# Reading a minibinder's interface with TerB

The binder covers a largely helical surface of the bacterial tellurium resistance protein TerB. The target's N-terminal helix supplies a stretch of nonpolar side chains, while a later helix, a loop and the C-terminal tail add a mixture of nonpolar and charged groups.

Target sequence: MLEWLKTNAAKARETLTTEVGKYKNRDFMAAIANGCALMSAADGEIKSEEKMKMTGFINNSPELKVFNLNDVIGVFNDACGKFEFDFQIGQAEALKVISKIKSNEGQSRLLVRVVCAVGASDGDFDNKEKAVARLICLELGLNPADFEL

Starting binder, 63 residues in three helices: SKEMEEFLEKISKNPKLLLEAAIVIAIGLAKPLKADSPEDQEKIAQETLKSVVRRGKEVLAAQ

Computed backbone of the complex, before any changes:
């Protein structure tokens, strides 16, 4: 059973990459990058180690290759900077950027899936990361139960 | 278990079902990697696969 999960996690990620590739627009890209920043701040702060780790995930993420990765990282770093200045401002601003895609349910559901895939990529999708994913669902008007959150 | 294995095969071949189950698969894969023994890894993996099948059935019922 573990082998099925390993094989089909790769297939699911490839499918997600294909679907994300259908939406080449700045608001969707910015929402993804801000979602990554929220995940990096799941503990209530952003540490340099977490920023570097998340930058590595972004650079190696097949789901994001439809975008200019320098732009994705630039938006991610800008979002992280707001968290470093004031955590509550950083969180509110990230959710505001994410909310811009709210009217597109397809992009909204893909955003949640991408954020969760990134959060699980280090092998530890903990309760703090799940809480962030639930917060994103609620911002987008999505039911967390649809995503096992 | 034979019925579950057949449905898992159906999911593995259907991109829409894979997409809908992607989070359950990703979260479920993370859990066994922390287990203390191979037996616990497989038990946790089996519990996760029940969730994958449940999600797949929900998606099909909504079509």
């Amino acid at each position: 059973m573990l082998e099925w999960l390993k094989t089909n996690a790769a297939k699911a990620r490839e499918t997600l990459t294909t679907e994300v590739g259908k939406y080449k627009n700045r608001d969707f890209m910015a929402a993804i990058a801000n979602g990554c920043a929220l995940m990096s701040a799941a503990d209530g702060e952003i540490k340099s180690e977490e920023k570097m780790k998340m930058t590595g995930f972004i650079n190696n993420s097949p789901e994001l290759k439809v975008f200019n990765l320098n732009d994705v990282i630039g938006v991610f770093n800008d979002a992280c900077g707001k968290f470093e200045f004031d955590f509550q401002i950083g969180q509110a601003e990230a959710l505001k950027v994410i909310s811009k895609i709210k009217s597109n349910e397809g992009q909204s559901r893909l955003l949640v899936r991408v954020v969760c895939a990134v959060g699980a990529s280090d092998g530890d999708f903990d309760n703090k990361e799940k809480a962030v994913a639930r917060l994103i669902c609620l911002e987008l008007g999505l039911n967390p139960a649809d995503f096992e959150l | 278990s034979k019925e579950m294995e057949e449905f898992l095969e159906k999911i593995s071949k259907n991109p829409k079902l894979l997409l809908e189950a992607a989070i359950v698969i990703a979260i479920g894969l993370a859990k066994p990697l922390k287990a203390d023994s191979p037996e616990d890894q497989e038990k946790i993996a089996q519990e996760t696969l029940k969730s994958v099948v449940r999600r797949g059935k929900e998606v099909l019922a909504a079509q």

All structures and outcomes here are computed predictions, with no laboratory measurement behind them. Each variant is built on the template, meaning the best design so far, and compared with it. Edits carry forward only when their variant becomes the template.

## The central helix and the target's tail

What is the predicted binding outcome of P15->G? Binding is essentially unchanged, and the template stays. At the start of binder helix 2, proline only grazes target T15, and glycine does the same. Glycine allows much more backbone freedom, but there appears to be little contact here to gain or lose.

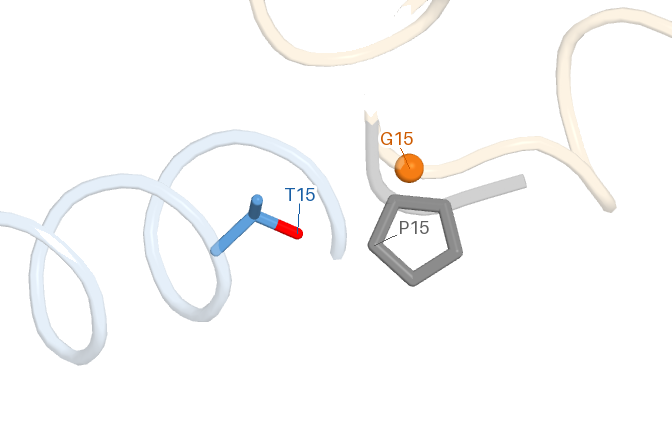
P15->G beside target T15, with the old side chain in gray, the new one in orange and target residues in blue. Only one of the repeated predictions is pictured each time, with dashes for its possible hydrogen bonds; a bond that most other predictions lack is treated as absent in the text.

Is V24->I bad news for predicted binding? No, it is good news, and this variant becomes the template. Both side chains rest against target E148. Elsewhere, binder S12 gains hydrogen bonds to target N8 and K11, and binder I25 meets target L5. The extra methylene may help by adjusting how the whole binder sits.

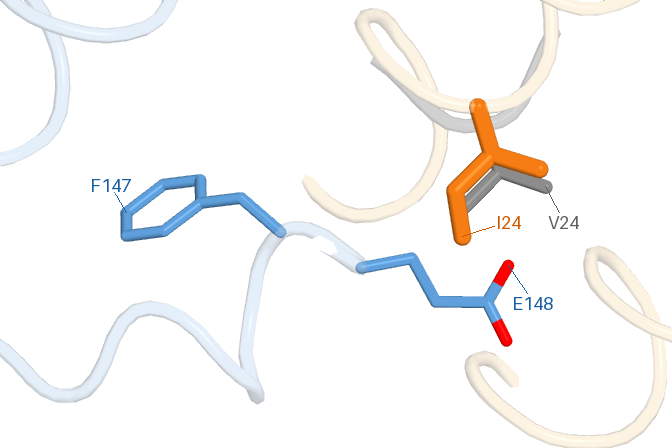
V24->I with target F147 and E148.

Where is the R55->L variant predicted to land relative to the template? Below it, so arginine stays. From helix 3, binder R55 forms a salt bridge with target D146 and a hydrogen bond to its backbone. Leucine can make neither, and hydrogen bonds from binder S12 and E42 also disappear. These losses seem to outweigh any relief from removing a positive charge near target R109.

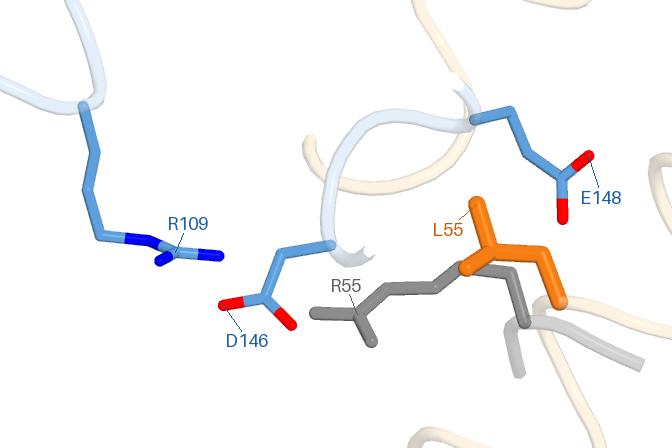
R55->L with target R109, D146 and E148.

Would the variant with E20->K and I25->A be expected to bind less well than the template? Yes, far less well, and it is set aside. In the template's helix 2, E20 pairs with target R109 and R113, while I25 lies against target W4, L5 and A9. The variant has no reliable bound structure. Charge reversal and lost nonpolar bulk are both plausible causes, but their effects cannot be separated.

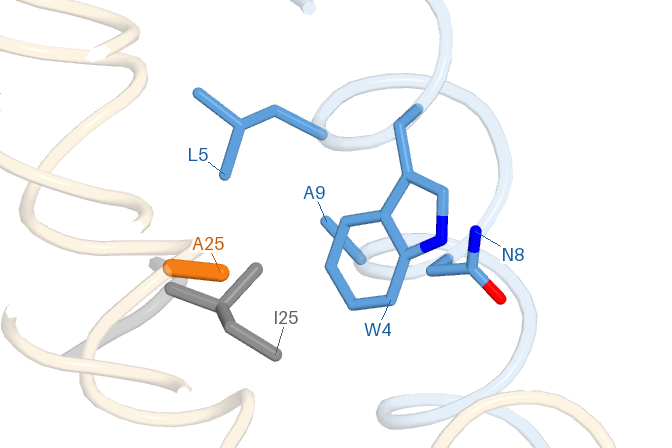
I25->A with target W4, L5, N8 and A9.

For someone choosing what to order, does L19->M with E20->P promise better or worse binding? Predicted binding is far worse, so neither edit is kept. Binder L19 normally spans target T15, L16, E19 and R113, next to the salt bridges of binder E20. Proline removes that charge and may distort helix 2. The variant cannot be placed with confidence, and methionine's share of the loss is unknown.

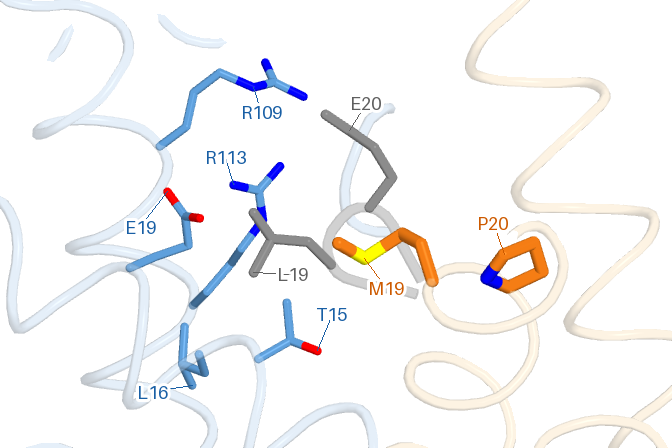
L19->M and E20->P laid onto the template's pose, with target T15, L16, E19, R109 and R113.

## Along the target's helices

How is binding predicted to respond to S12->A? It hardly changes, and serine stays. In binder helix 1, serine hydrogen-bonds to target N8 and K11. Alanine lacks the hydroxyl but touches target W4 and bonds to target K11 through its backbone. This may compensate, even though a few contacts elsewhere lapse.

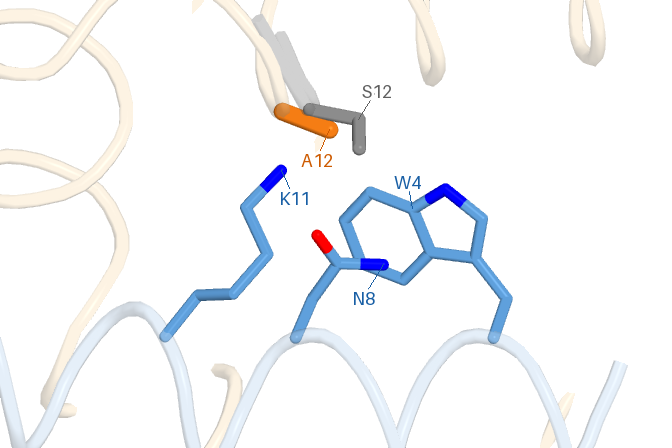
S12->A with target W4, N8 and K11.

Does A26->I spell trouble for modelled binding? No, binding improves, and the template takes the edit. Alanine at this helix 2 position has no steady contact with the target. Isoleucine reaches target A9, A12, R13 and A117, and binder L29 gains target L5, although a few other contacts fade. The larger nonpolar side chain probably fills the room left by small alanines on two target helices.

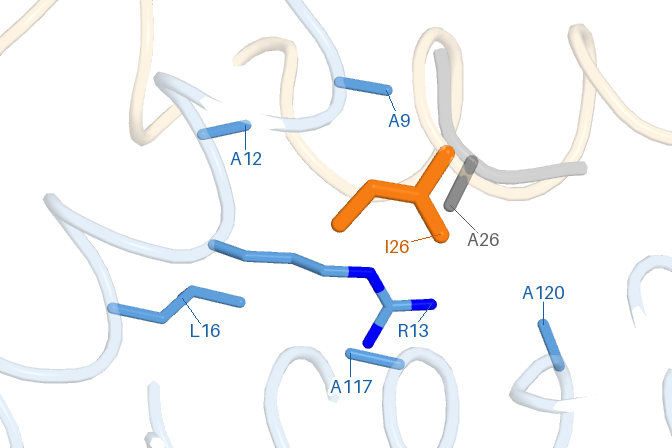
A26->I among target A9, A12, R13, L16, A117 and A120.

Where does the prediction put E20->Y with Q46->Y? Far below the template, which stays as it is. Tyrosine cannot reproduce the salt bridges from binder E20 to target R109 and R113. In helix 3, a second bulky ring replaces the glutamine that touches target M1. No dependable pose emerges, so the lost charge is only a suspect: every variant that removes binder E20 also carries another edit.

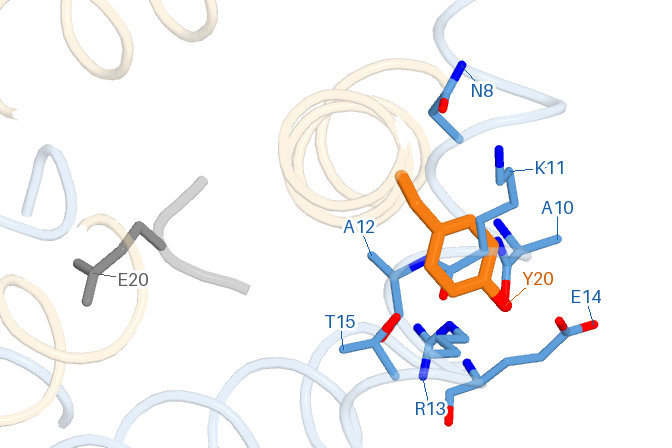
E20->Y laid onto the template's pose, with target N8 and A10 through T15.

## Beside the target's loop

Should the K34->R variant bind less well than the template? No, it is predicted to bind about as well, and lysine stays. Near the end of binder helix 2, either residue forms a salt bridge with target D124. Arginine adds a hydrogen bond to the backbone of target G123, with no evident benefit.

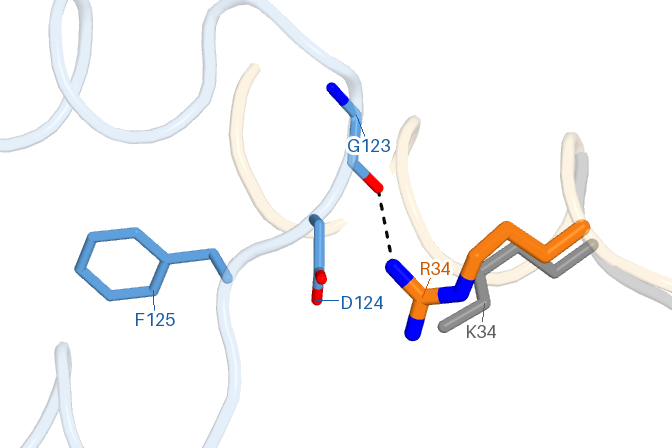
K34->R with target G123, D124 and F125.

If A30->R is a candidate for ordering, is its predicted binding better or worse? Neither, so alanine stays. Both residues contact target G123 from helix 2, and arginine also hydrogen-bonds to the backbone of target A120. There seems to be room for a long side chain, though the cost of holding it still may cancel the new bond.

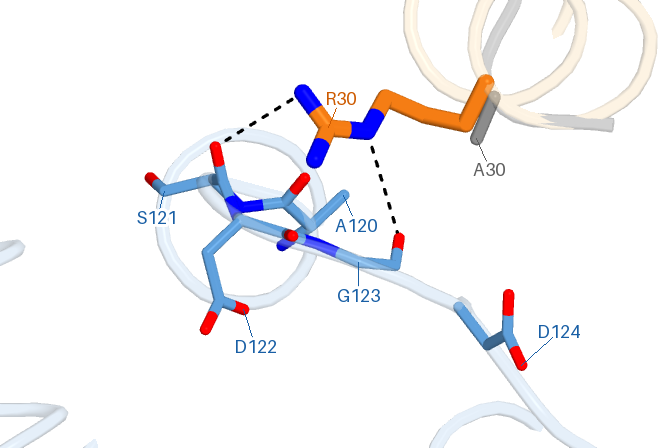
A30->R beside target A120 through D124.

## The target's N-terminal segment and its neighbours

What does the prediction make of Q46->E with L49->A? Binding is about the same, and neither edit is kept. Both reduce the contacts of helix 3: glutamate only brushes target M1, and alanine keeps target M1 but loses leucine's reach to W4 and L5. Binder L8 now meets target M1, which may offset some of the loss.

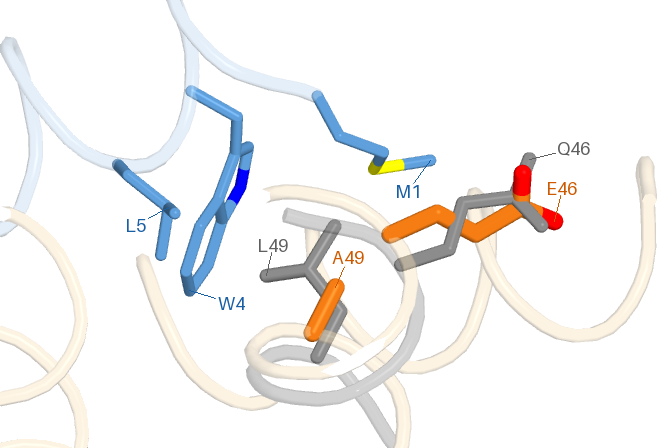
L49->A and Q46->E with target M1, W4 and L5.

Is I26->E with A45->F bad news for predicted binding? Yes, very bad, and the template stands. Glutamate forms a salt bridge with target R13 but gives up isoleucine's packing against target A9, A12 and A117. In helix 3, phenylalanine touches target L2 and L5 where alanine touched M1 and L2, and binder E42 loses its bond to the backbone of target M1. A charge in a nonpolar site, crowding by the ring, or both could be responsible.

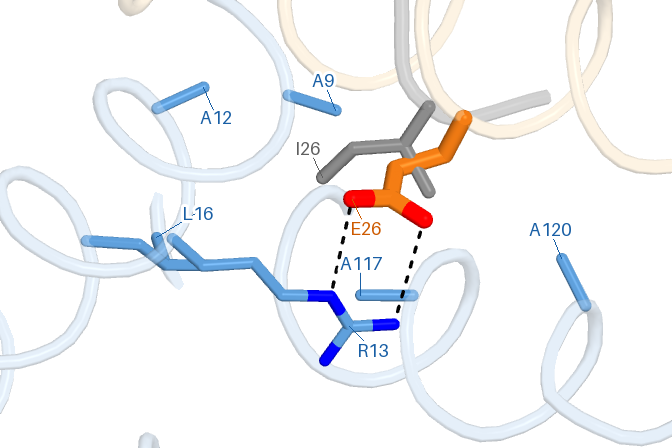
I26->E among target A9, A12, R13, L16, A117 and A120.

Where does S12->D with I25->F fall against the template? Far below it in predicted binding, so both edits are dropped. Aspartate trades serine's hydrogen bonds to target N8 and K11 for a salt bridge with K11. Phenylalanine retains target W4, N8 and A9 and adds A12, but binder I26 loses target A9 and binder V52 loses target W4. The ring may disturb its neighbours' fit, though the aspartate could also contribute.

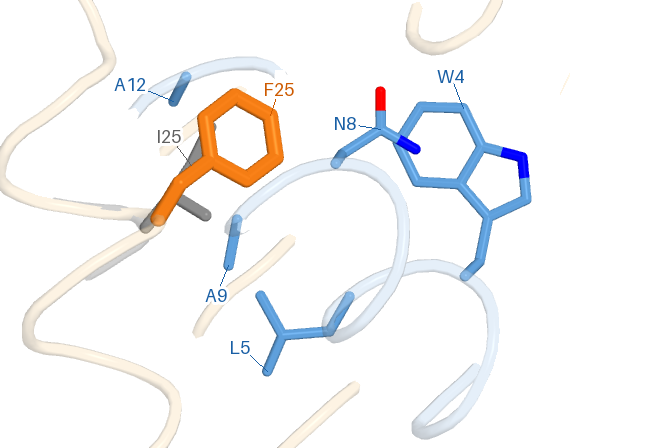
I25->F with target W4, L5, N8, A9 and A12.

Would E9->R be expected to weaken binding? No, the variant does about as well, and glutamate stays. In binder helix 1, glutamate scarcely reaches target W4, and arginine makes no lasting contact. Reversing a charge probably matters little at the fringe of the interface.

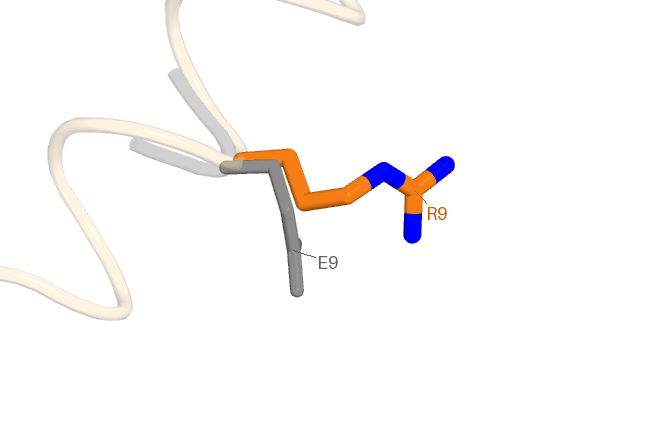
E9->R, with no target residue close enough to be drawn.

Before placing an order for I11->V with L49->T, should one expect better or worse binding? Better, by prediction, and both edits enter the template. Valine in helix 1 settles against target W4, which isoleucine only skimmed. Threonine in helix 3 keeps leucine's contacts with target M1, W4 and L5, and binder L8 gains target M1. Smaller side chains may allow a closer fit, but neither edit can be credited alone.

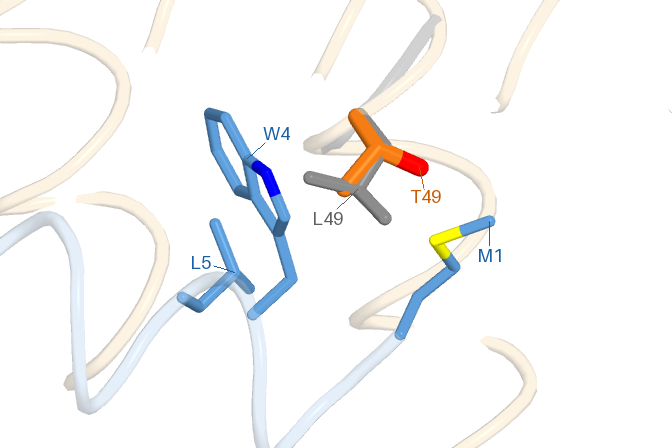
L49->T with target M1, W4 and L5.

What is the computed outcome of A45->L with R55->Q? Binding is severely impaired, and the template is retained. Binder A45 fits against target M1 and L2, where leucine may be too large. Glutamine cannot replace the salt bridge from binder R55 to target D146. Both ideas agree with earlier variants, but there is no trustworthy pose to check them against.

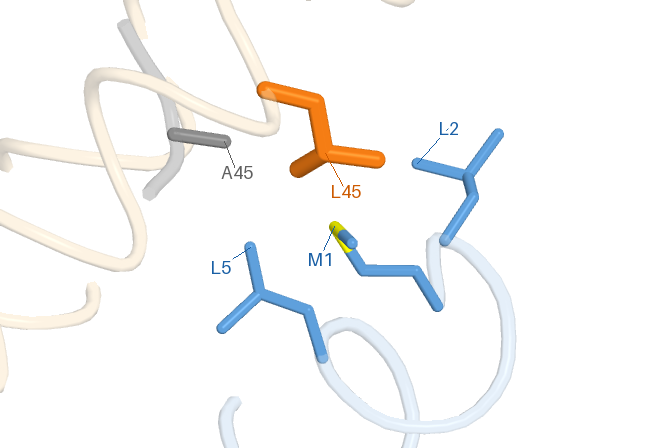
A45->L with target M1, L2 and L5.

Is I23->T with P32->A a setback for predicted binding? No, it is an improvement, and this variant becomes the template. Both edits lie in helix 2. Threonine keeps contact with target R113 and C116, and exchanges isoleucine's packing against target V112 and F147 for a hydrogen bond to the F147 backbone. Alanine largely loses proline's contact with target L2, but generally suits a helix better. The gain could come from the new bond, a more regular helix, or both.

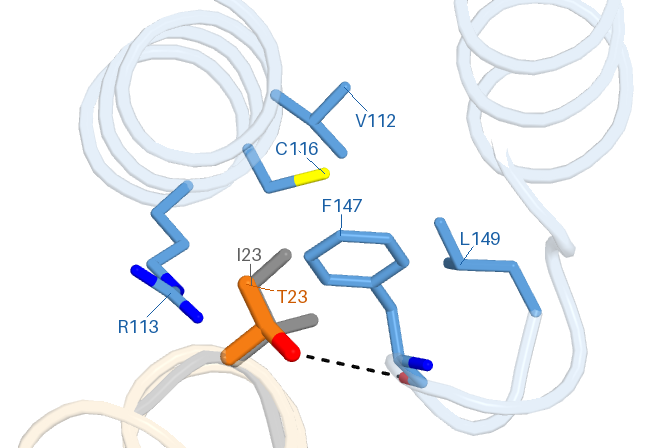
I23->T with target V112, R113, C116, F147 and L149.

## The whole interface

The best design overall carries I11->V, I23->T, V24->I, A26->I, P32->A and L49->T. It is predicted to bind far better than the start, and its interface is modelled with confidence.

Final sequence: SKEMEEFLEKVSKNPKLLLEAATIIIIGLAKALKADSPEDQEKIAQETTKSVVRRGKEVLAAQ

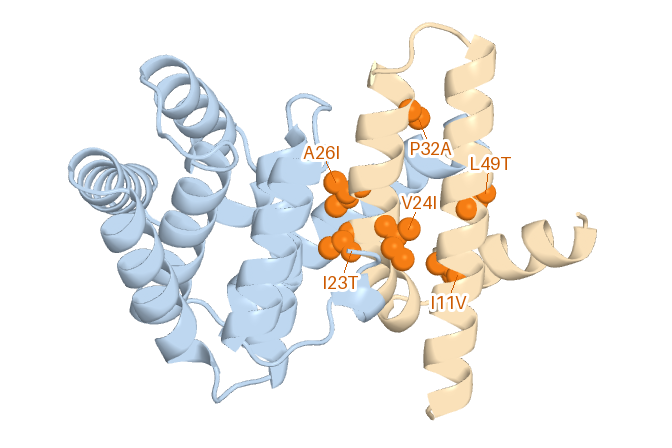
The final complex, with the target in pale blue, the binder in pale orange and side chains that differ from the start as orange spheres.

At the centre, the predictions favor branched nonpolar side chains on binder helix 2. Isoleucine helps on its own at position 26, between target A9, A12, R13 and A117, and at position 24, against target E148. Binder L19, I25 and L29 extend this packing along the target's N-terminal helix.

They also favor matched charges: arginine at binder position 55 for target D146 and, on the evidence of paired edits, glutamate at 20 for target R109 and R113.

Around target M1, L2, W4 and L5, the favored binder residues are compact: V11, A45 and T49. The support for V11 and T49 is joint, as is that for binder A32 and T23, which offers a hydrogen bond to the target's tail. The substitutions tried singly at binder positions 9, 12, 15, 30 and 34 make little difference.

The predictions argue against giving up binder R55. With less certainty, because the edits come in pairs, they also disfavor replacing E20, putting a charge at 26, using alanine or phenylalanine at 25, and adding bulk at 45.